The starting design was an 85-residue minibinder that lay with its first and third helices against a polymerase nucleotidyl transferase domain-containing protein from Brevundimonas.

Target sequence: MDRPQTLLDQALAAVREERPTARALGVELIGIVGSVARGEARADSDVDIVYDVVGRPTLFDLGAIVVELEDRLGRPVDLIGREAMKPDRWAYMGRDLVVA

Starting binder: MSEEERERVERLDDFLRSVLAKLENGEGDIEEEEEEARKIVERAFRAVSKKGDDEDFKRKFRAFYRFLMKEFDRIKEERRRRRRR

Here is the predicted structure of the unmutated complex.
């Protein structure tokens, strides 16, 4: 009946679970991009997670969110700031986006 | 995290953001500023590491360092792109 959880399934769940903590720090977690979103992740792949800034997080606050996501997922996480990307790069990268 | 630690982190964050903003405006030597930023963050990490054994804080500090280095890498890529026109 149940199929094995994909890494994408796990990443989406981790984002949803972390979202209230991230919001308290001024960070809105959006979803997954990159190889995990495309179903192309390897055993050593990072999980690429996109965020927006909605408050005033420090770089340390962002690091804290990464650590919590890594603890949930058991693998490296890369947080990617959507607002730091130029519009044409986001238009390209966002095609992979799986919204959590 | 103590109020003192929070204030130290906020001062470091303000300083590093100002360095990144200068570099994004095309000012300064990015390799030199990256090296100086790395030294400052490493000294701060050693001071924190000697004071306590809070592994959770150390992990968060290392993640912060990864973020900072990625910001420098992004600016390097943007400067390379501008040179190619």
């Amino acid at each position: 009946m149940d199929r094995p959880q994909t890494l994408l399934d796990q990443a989406l769940a981790a984002v949803r679970e972390e979202r209230p903590t991230a919001r308290a720090l001024g960070v809105e977690l959006i979803g997954i991009v990159g190889s995990v979103a495309r179903g192309e992740a390897r055993a050593d792949s990072d999980v690429d997670i996109v965020y927006d800034v909605v408050g005033r997080p420090t770089l340390f606050d962002l690091g804290a969110i990464v650590v919590e996501l890594e603890d949930r997922l058991g693998r490296p996480v890369d947080l990617i700031g959507r607002e730091a990307m130029k519009p044409d790069r986001w238009a390209y990268m966002g095609r992979d986006l799986v919204v959590a | 995290m103590s109020e003192e630690e929070r204030e130290r982190v906020e001062r470091l964050d303000d300083f590093l953001r100002s360095v990144l903003a200068k570099l994004e405006n095309g000012e300064g030597d990015i390799e030199e500023e990256e090296e100086e930023a790395r030294k400052i963050v490493e000294r701060a990490f050693r001071a924190v590491s000697k004071k306590g054994d809070d592994e959770d804080f150390k992990r968060k500090f290392r993640a912060f360092y990864r973020f900072l280095m990625k910001e420098f890498d992004r600016i390097k890529e943007e400067r390379r792109r501008r040179r190619r026109r």

The binder's V9, F57, K60, F61 and F64 gathered around the target's F60, while its D13 and R17 hydrogen-bonded to the backbone of the target's L59 and P57. Along helix 3, the binder's R59, R66 and K70 paired with the target's D71, E70 and D78. Every structure and every shift in binding here came from computation, not experiment.

Each round altered the best design so far, the template, and substitutions always refer to the binder. We began with E78D, which was predicted neither to help nor to hurt binding. The glutamate, on helix 3, had only grazed the target's K86. The shorter aspartate formed a salt bridge with the target's R89, but the binder's F67 lost touch with the target's L79, so gain and loss may have cancelled. The template stayed.

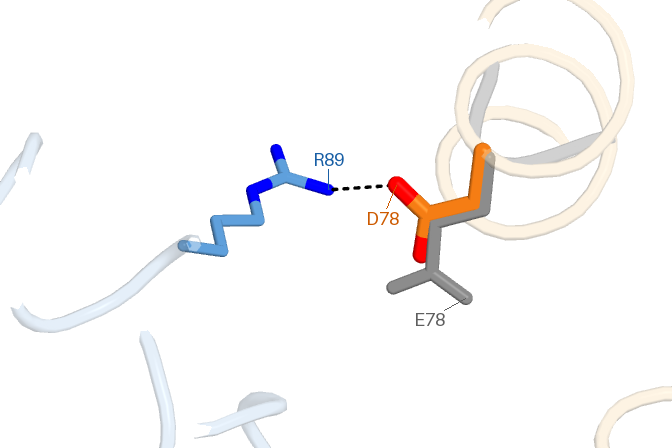
E78D near the target's R89, with the old binder laid onto the new pose, the old side chain gray, the new one orange and target residues blue. Only one of the repeated predictions is pictured each time, with dashes for its possible hydrogen bonds; the text counts only contacts that most of the models share.

Next came a binder carrying K60F, which fell far short of the template in predicted binding. The lysine, on helix 3, had rested against the target's F60, A64 and V67. That greasy patch might seem to invite phenylalanine, yet no reliable pose emerged. Perhaps a rigid ring could not follow the surface as lysine's flexible chain did.

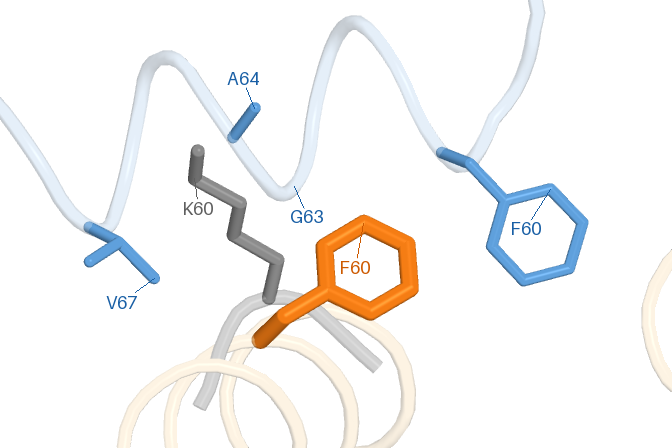
K60F with the target's F60, G63, A64 and V67.

When F57Y, R59F, A63Y and K70Y went in together, the computed verdict was a severe impairment. These helix 3 changes removed the charges that had paired with the target's D71 and D78, added a hydroxyl beside its F60, and put a large ring where alanine had met its G63 and V66. Without a trustworthy pose, no single substitution could be blamed.

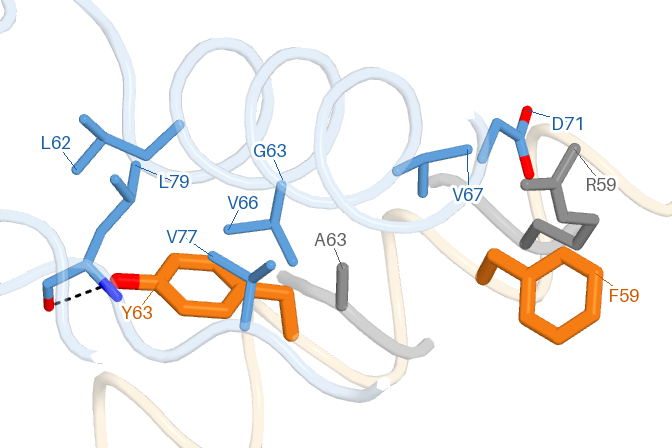
A63Y and R59F with the target's L62, G63, V66, V67, D71, V77 and L79.

The following change was K70Y alone, and the modelled hold on the target was looser. Lysine had formed a salt bridge with the target's D78, whereas tyrosine found no lasting partner. Losing a positive charge opposite an acid was the likely cost.

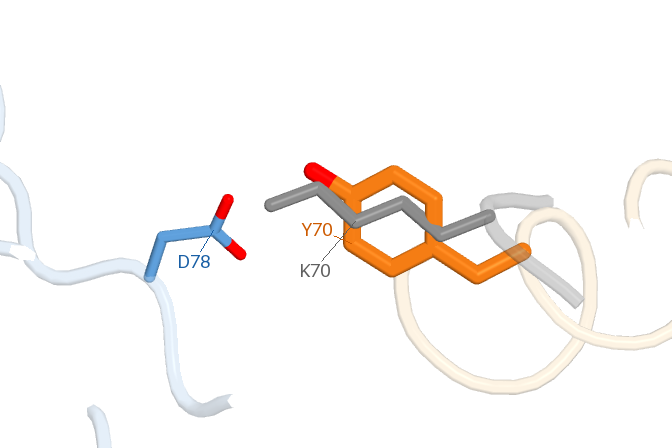
K70Y with the target's D78.

F64M was expected to raise affinity greatly. At this helix 3 position, methionine lay against the target's L59 and F60, just as phenylalanine had, while the nearby binder residue F67 gained contact with the target's Y51. A slimmer, more pliable hydrophobic chain may have let the helix settle more snugly. This design became the template.

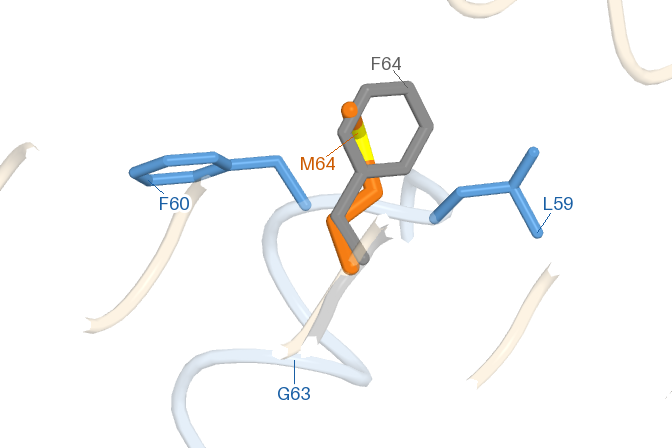
F64M with the target's L59, F60 and G63.

Swapping in K60Y left a weaker predicted binder. In this template the lysine touched the target's F60 and A64, and tyrosine reached V67 as well. The contacts therefore did not explain the decline, and we kept lysine.

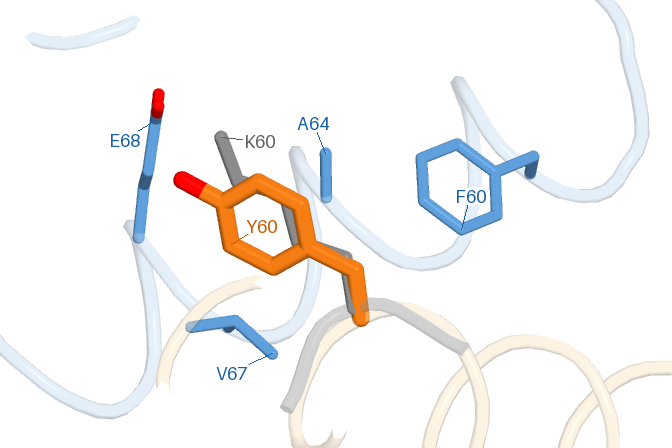
K60Y with the target's F60, A64, V67 and E68.

We then evaluated R17Q, on helix 1, which helped computed binding. Arginine had hydrogen-bonded to the backbone of the target's P57 and leaned on its L59, while glutamine merely brushed P57, T58 and L59. Elsewhere, the binder's R74 came to rest on the target's A84. The benefit may have come from a small shift in seating, since the local contacts had thinned. R17Q joined F64M in the template.

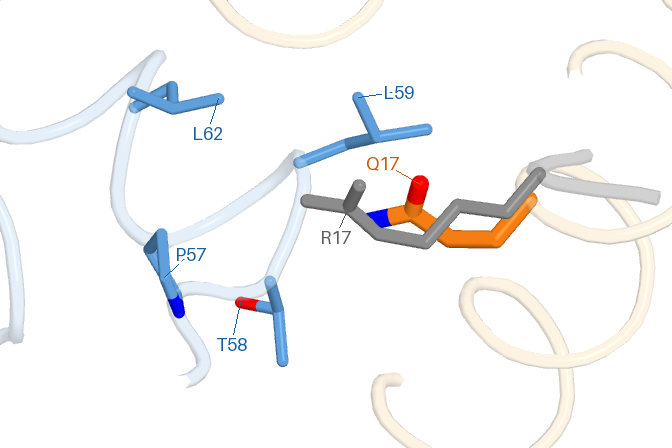
R17Q with the target's P57, T58, L59 and L62.

On this background, a binder carrying E78D roughly matched the template in predicted binding. Aspartate preserved the glutamate's contact with the target's K86 and added a salt bridge to its R89. Exposed ion pairs often earn little, because water competes for both charges, and that may have applied here. It was not adopted.

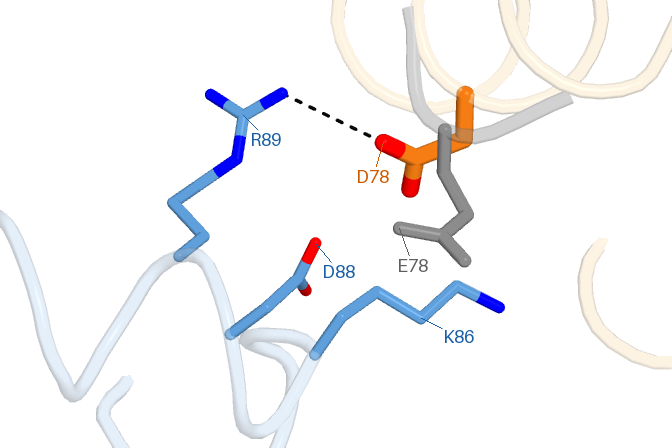
E78D with the target's K86, D88 and R89.

When K60Y was introduced into the current template, the prediction was a large impairment. Lysine had spanned the target's F60, A64 and V67, but tyrosine kept only A64 and V67. The binder's M1 also left the target's F60, although its Q17 gained a hydrogen bond to the target's P57 backbone. With phenylalanine and tyrosine both faring poorly, position 60 appeared ill suited to aromatic rings.

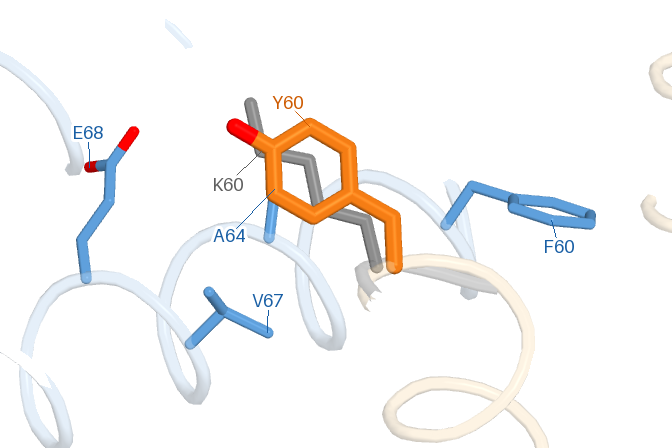
K60Y with the target's F60, A64, V67 and E68.

The next round combined F57I, A63Q, R66K and K70H, and the modelled grip loosened. Isoleucine lost the phenylalanine's contact with the target's F60, and glutamine met its V67 instead of G63 and V66. Lysine 66 preserved the pairing with the target's E70, while histidine offered a hydrogen bond to D78 in place of salt bridges to D46 and D78. The binder's R59 also let go of the target's V67 and D71. The losses were too scattered to assign to one substitution, and the set was dropped.

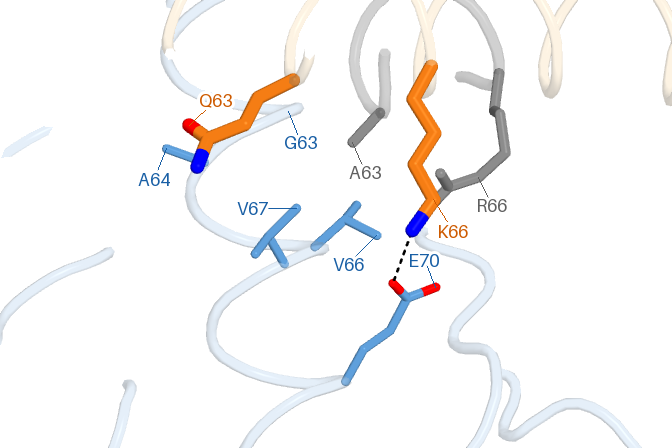
A63Q and R66K with the target's G63, A64, V66, V67 and E70.

Together, V9I, E24R, E35R and R43E were expected to raise affinity. On helix 1, isoleucine kept valine's contact with the target's F60 using a slightly larger side chain, and R24 reached the target's A84, where glutamate had had no partner. Positions 35 and 43, on helix 2, made no stable contact with the target before or after. The binder's R74 left the target's A84 and took over the D78 salt bridge from K70, while its Q17 engaged the target's P57 and L59. The credit belonged to the group, and all four entered the template.

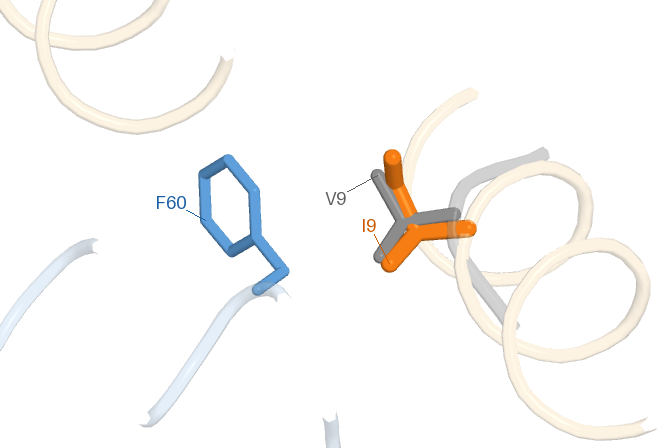
V9I with the target's F60.

Swapping in F67H gave about an equally good binder, by prediction. Phenylalanine, on helix 3, had touched the target's Y51, L59, L62 and L79. The smaller, more polar histidine kept only L62 and L79, and the binder's Q17 lost its hydrogen bond to the target's P57. A ring against those two leucines may have been enough, but we retained phenylalanine.

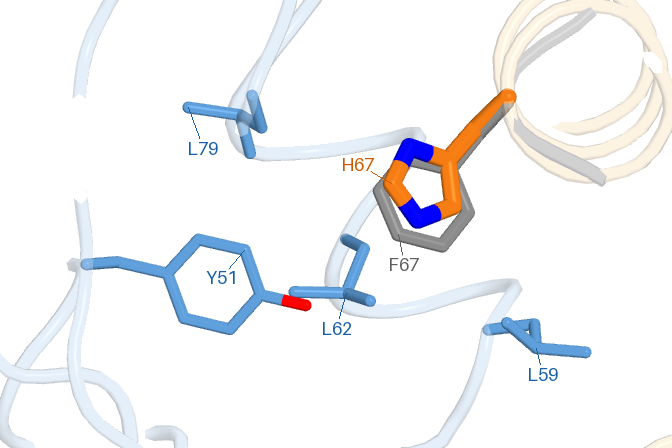
F67H with the target's Y51, L59, L62 and L79.

We evaluated L20G, M64K, E78Q and R81S as a set, which badly hurt predicted binding. The binder's L20 and M64 had both covered the target's L59, with M64 also on F60, while its E78 had touched the target's K86 and its R81 had paired with D88. No dependable pose remained. Glycine tends to destabilize a helix, and lysine brought a charge to a hydrophobic patch, so both were plausible culprits, though neither was tested alone.

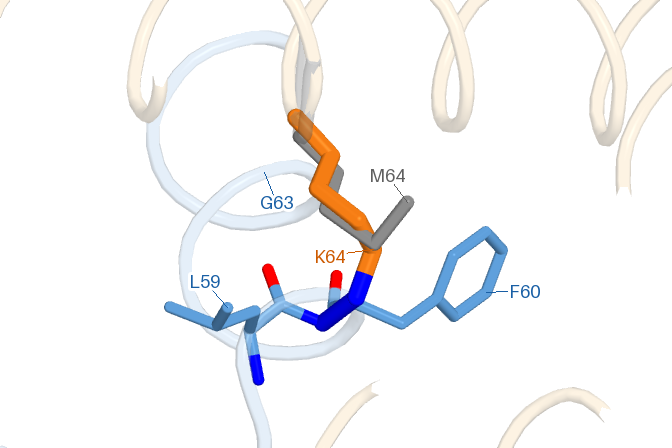
M64K with the target's L59, F60 and G63.

With R85Q, at the binder's C-terminal tip, the computed hold was neither tighter nor looser. Arginine's salt bridge with the target's D88 gave way to a glancing touch. That pair probably mattered little on a loose chain end, and the template stood.

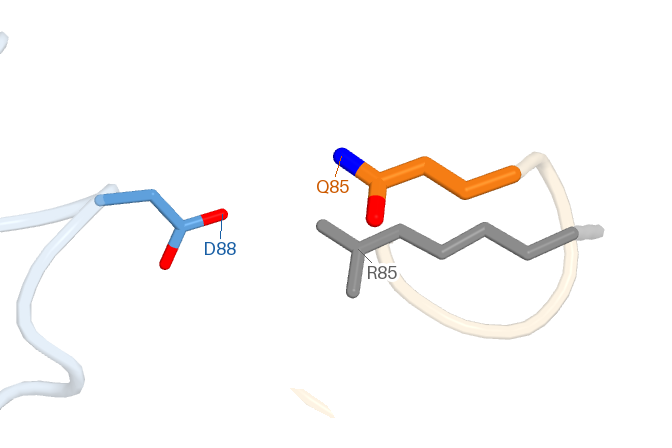
R85Q with the target's D88.

R66K by itself was expected to leave affinity about intact. The arginine's salt bridge to the target's E70 disappeared, and lysine made no consistent contact. The binder's A63 and K70 also slipped off the target's V66 and D78, respectively. This bridge, too, seemed dispensable, though the substitution offered no gain and was not kept.

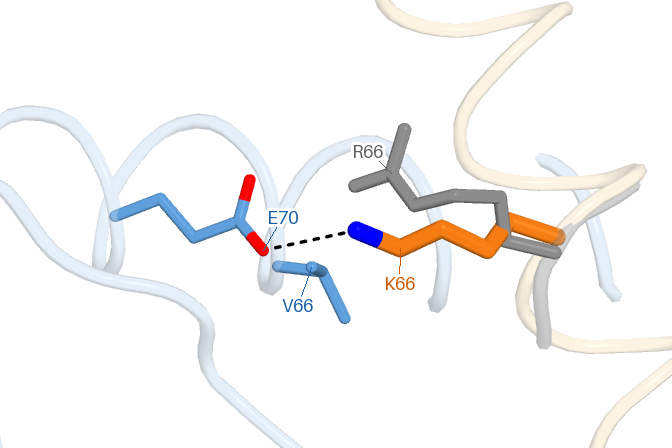
R66K with the target's V66 and E70.

Swapping E78D into this template produced a predicted binder of about equal strength. Aspartate traded contact with the target's K86 for a salt bridge to R89. The binder's R24 gained a backbone hydrogen bond with the target's K86, while its Q17 lost the one to P57. Either acid apparently served, and glutamate stayed.

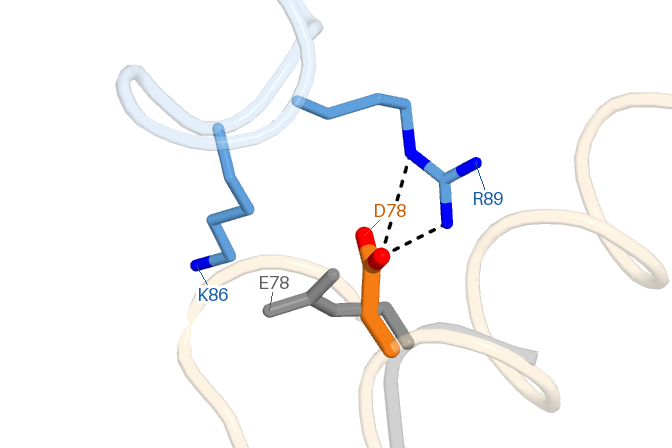
E78D with the target's K86 and R89.

The best design overall carried V9I, R17Q, E24R, E35R, R43E and F64M. It had a confidently modelled interface and was predicted to bind far better than the start.

Final binder: MSEEERERIERLDDFLQSVLAKLRNGEGDIEEEEREARKIVEEAFRAVSKKGDDEDFKRKFRAMYRFLMKEFDRIKEERRRRRRR

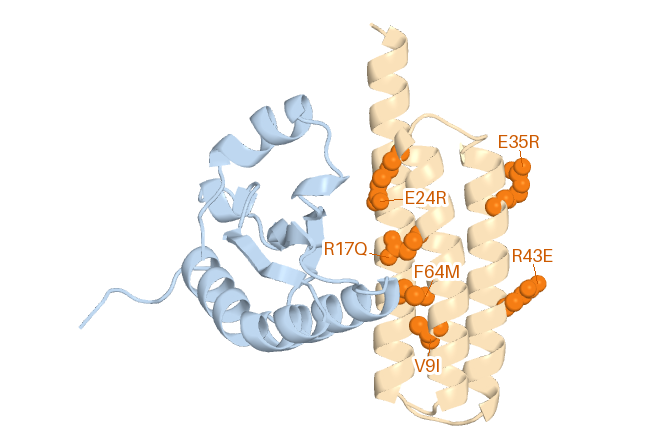
The whole final complex, with the target pale blue, the binder pale orange and side chains that differ from the start as orange spheres.

So what did this target want? The predictions favored hydrophobic cover for its L59 and F60, supplied by the binder's I9, L16, L20, F57, F61 and above all M64, where flexible methionine far outdid phenylalanine. Beside that patch, the binder's D13 and Q17 met the target's backbone, with glutamine preferred to arginine at 17. Binder position 60 did best with lysine, and 67 accepted either phenylalanine or histidine. A positive charge was favored at binder position 70, near the target's D46 and D78, whereas the salt bridges from positions 66, 78 and 85 made little difference. The predictions argued against aromatic rings at binder position 60 and tyrosine at 70 and, less certainly because these came in groups, against bulk at 63, glycine at 20 or a charge at 64.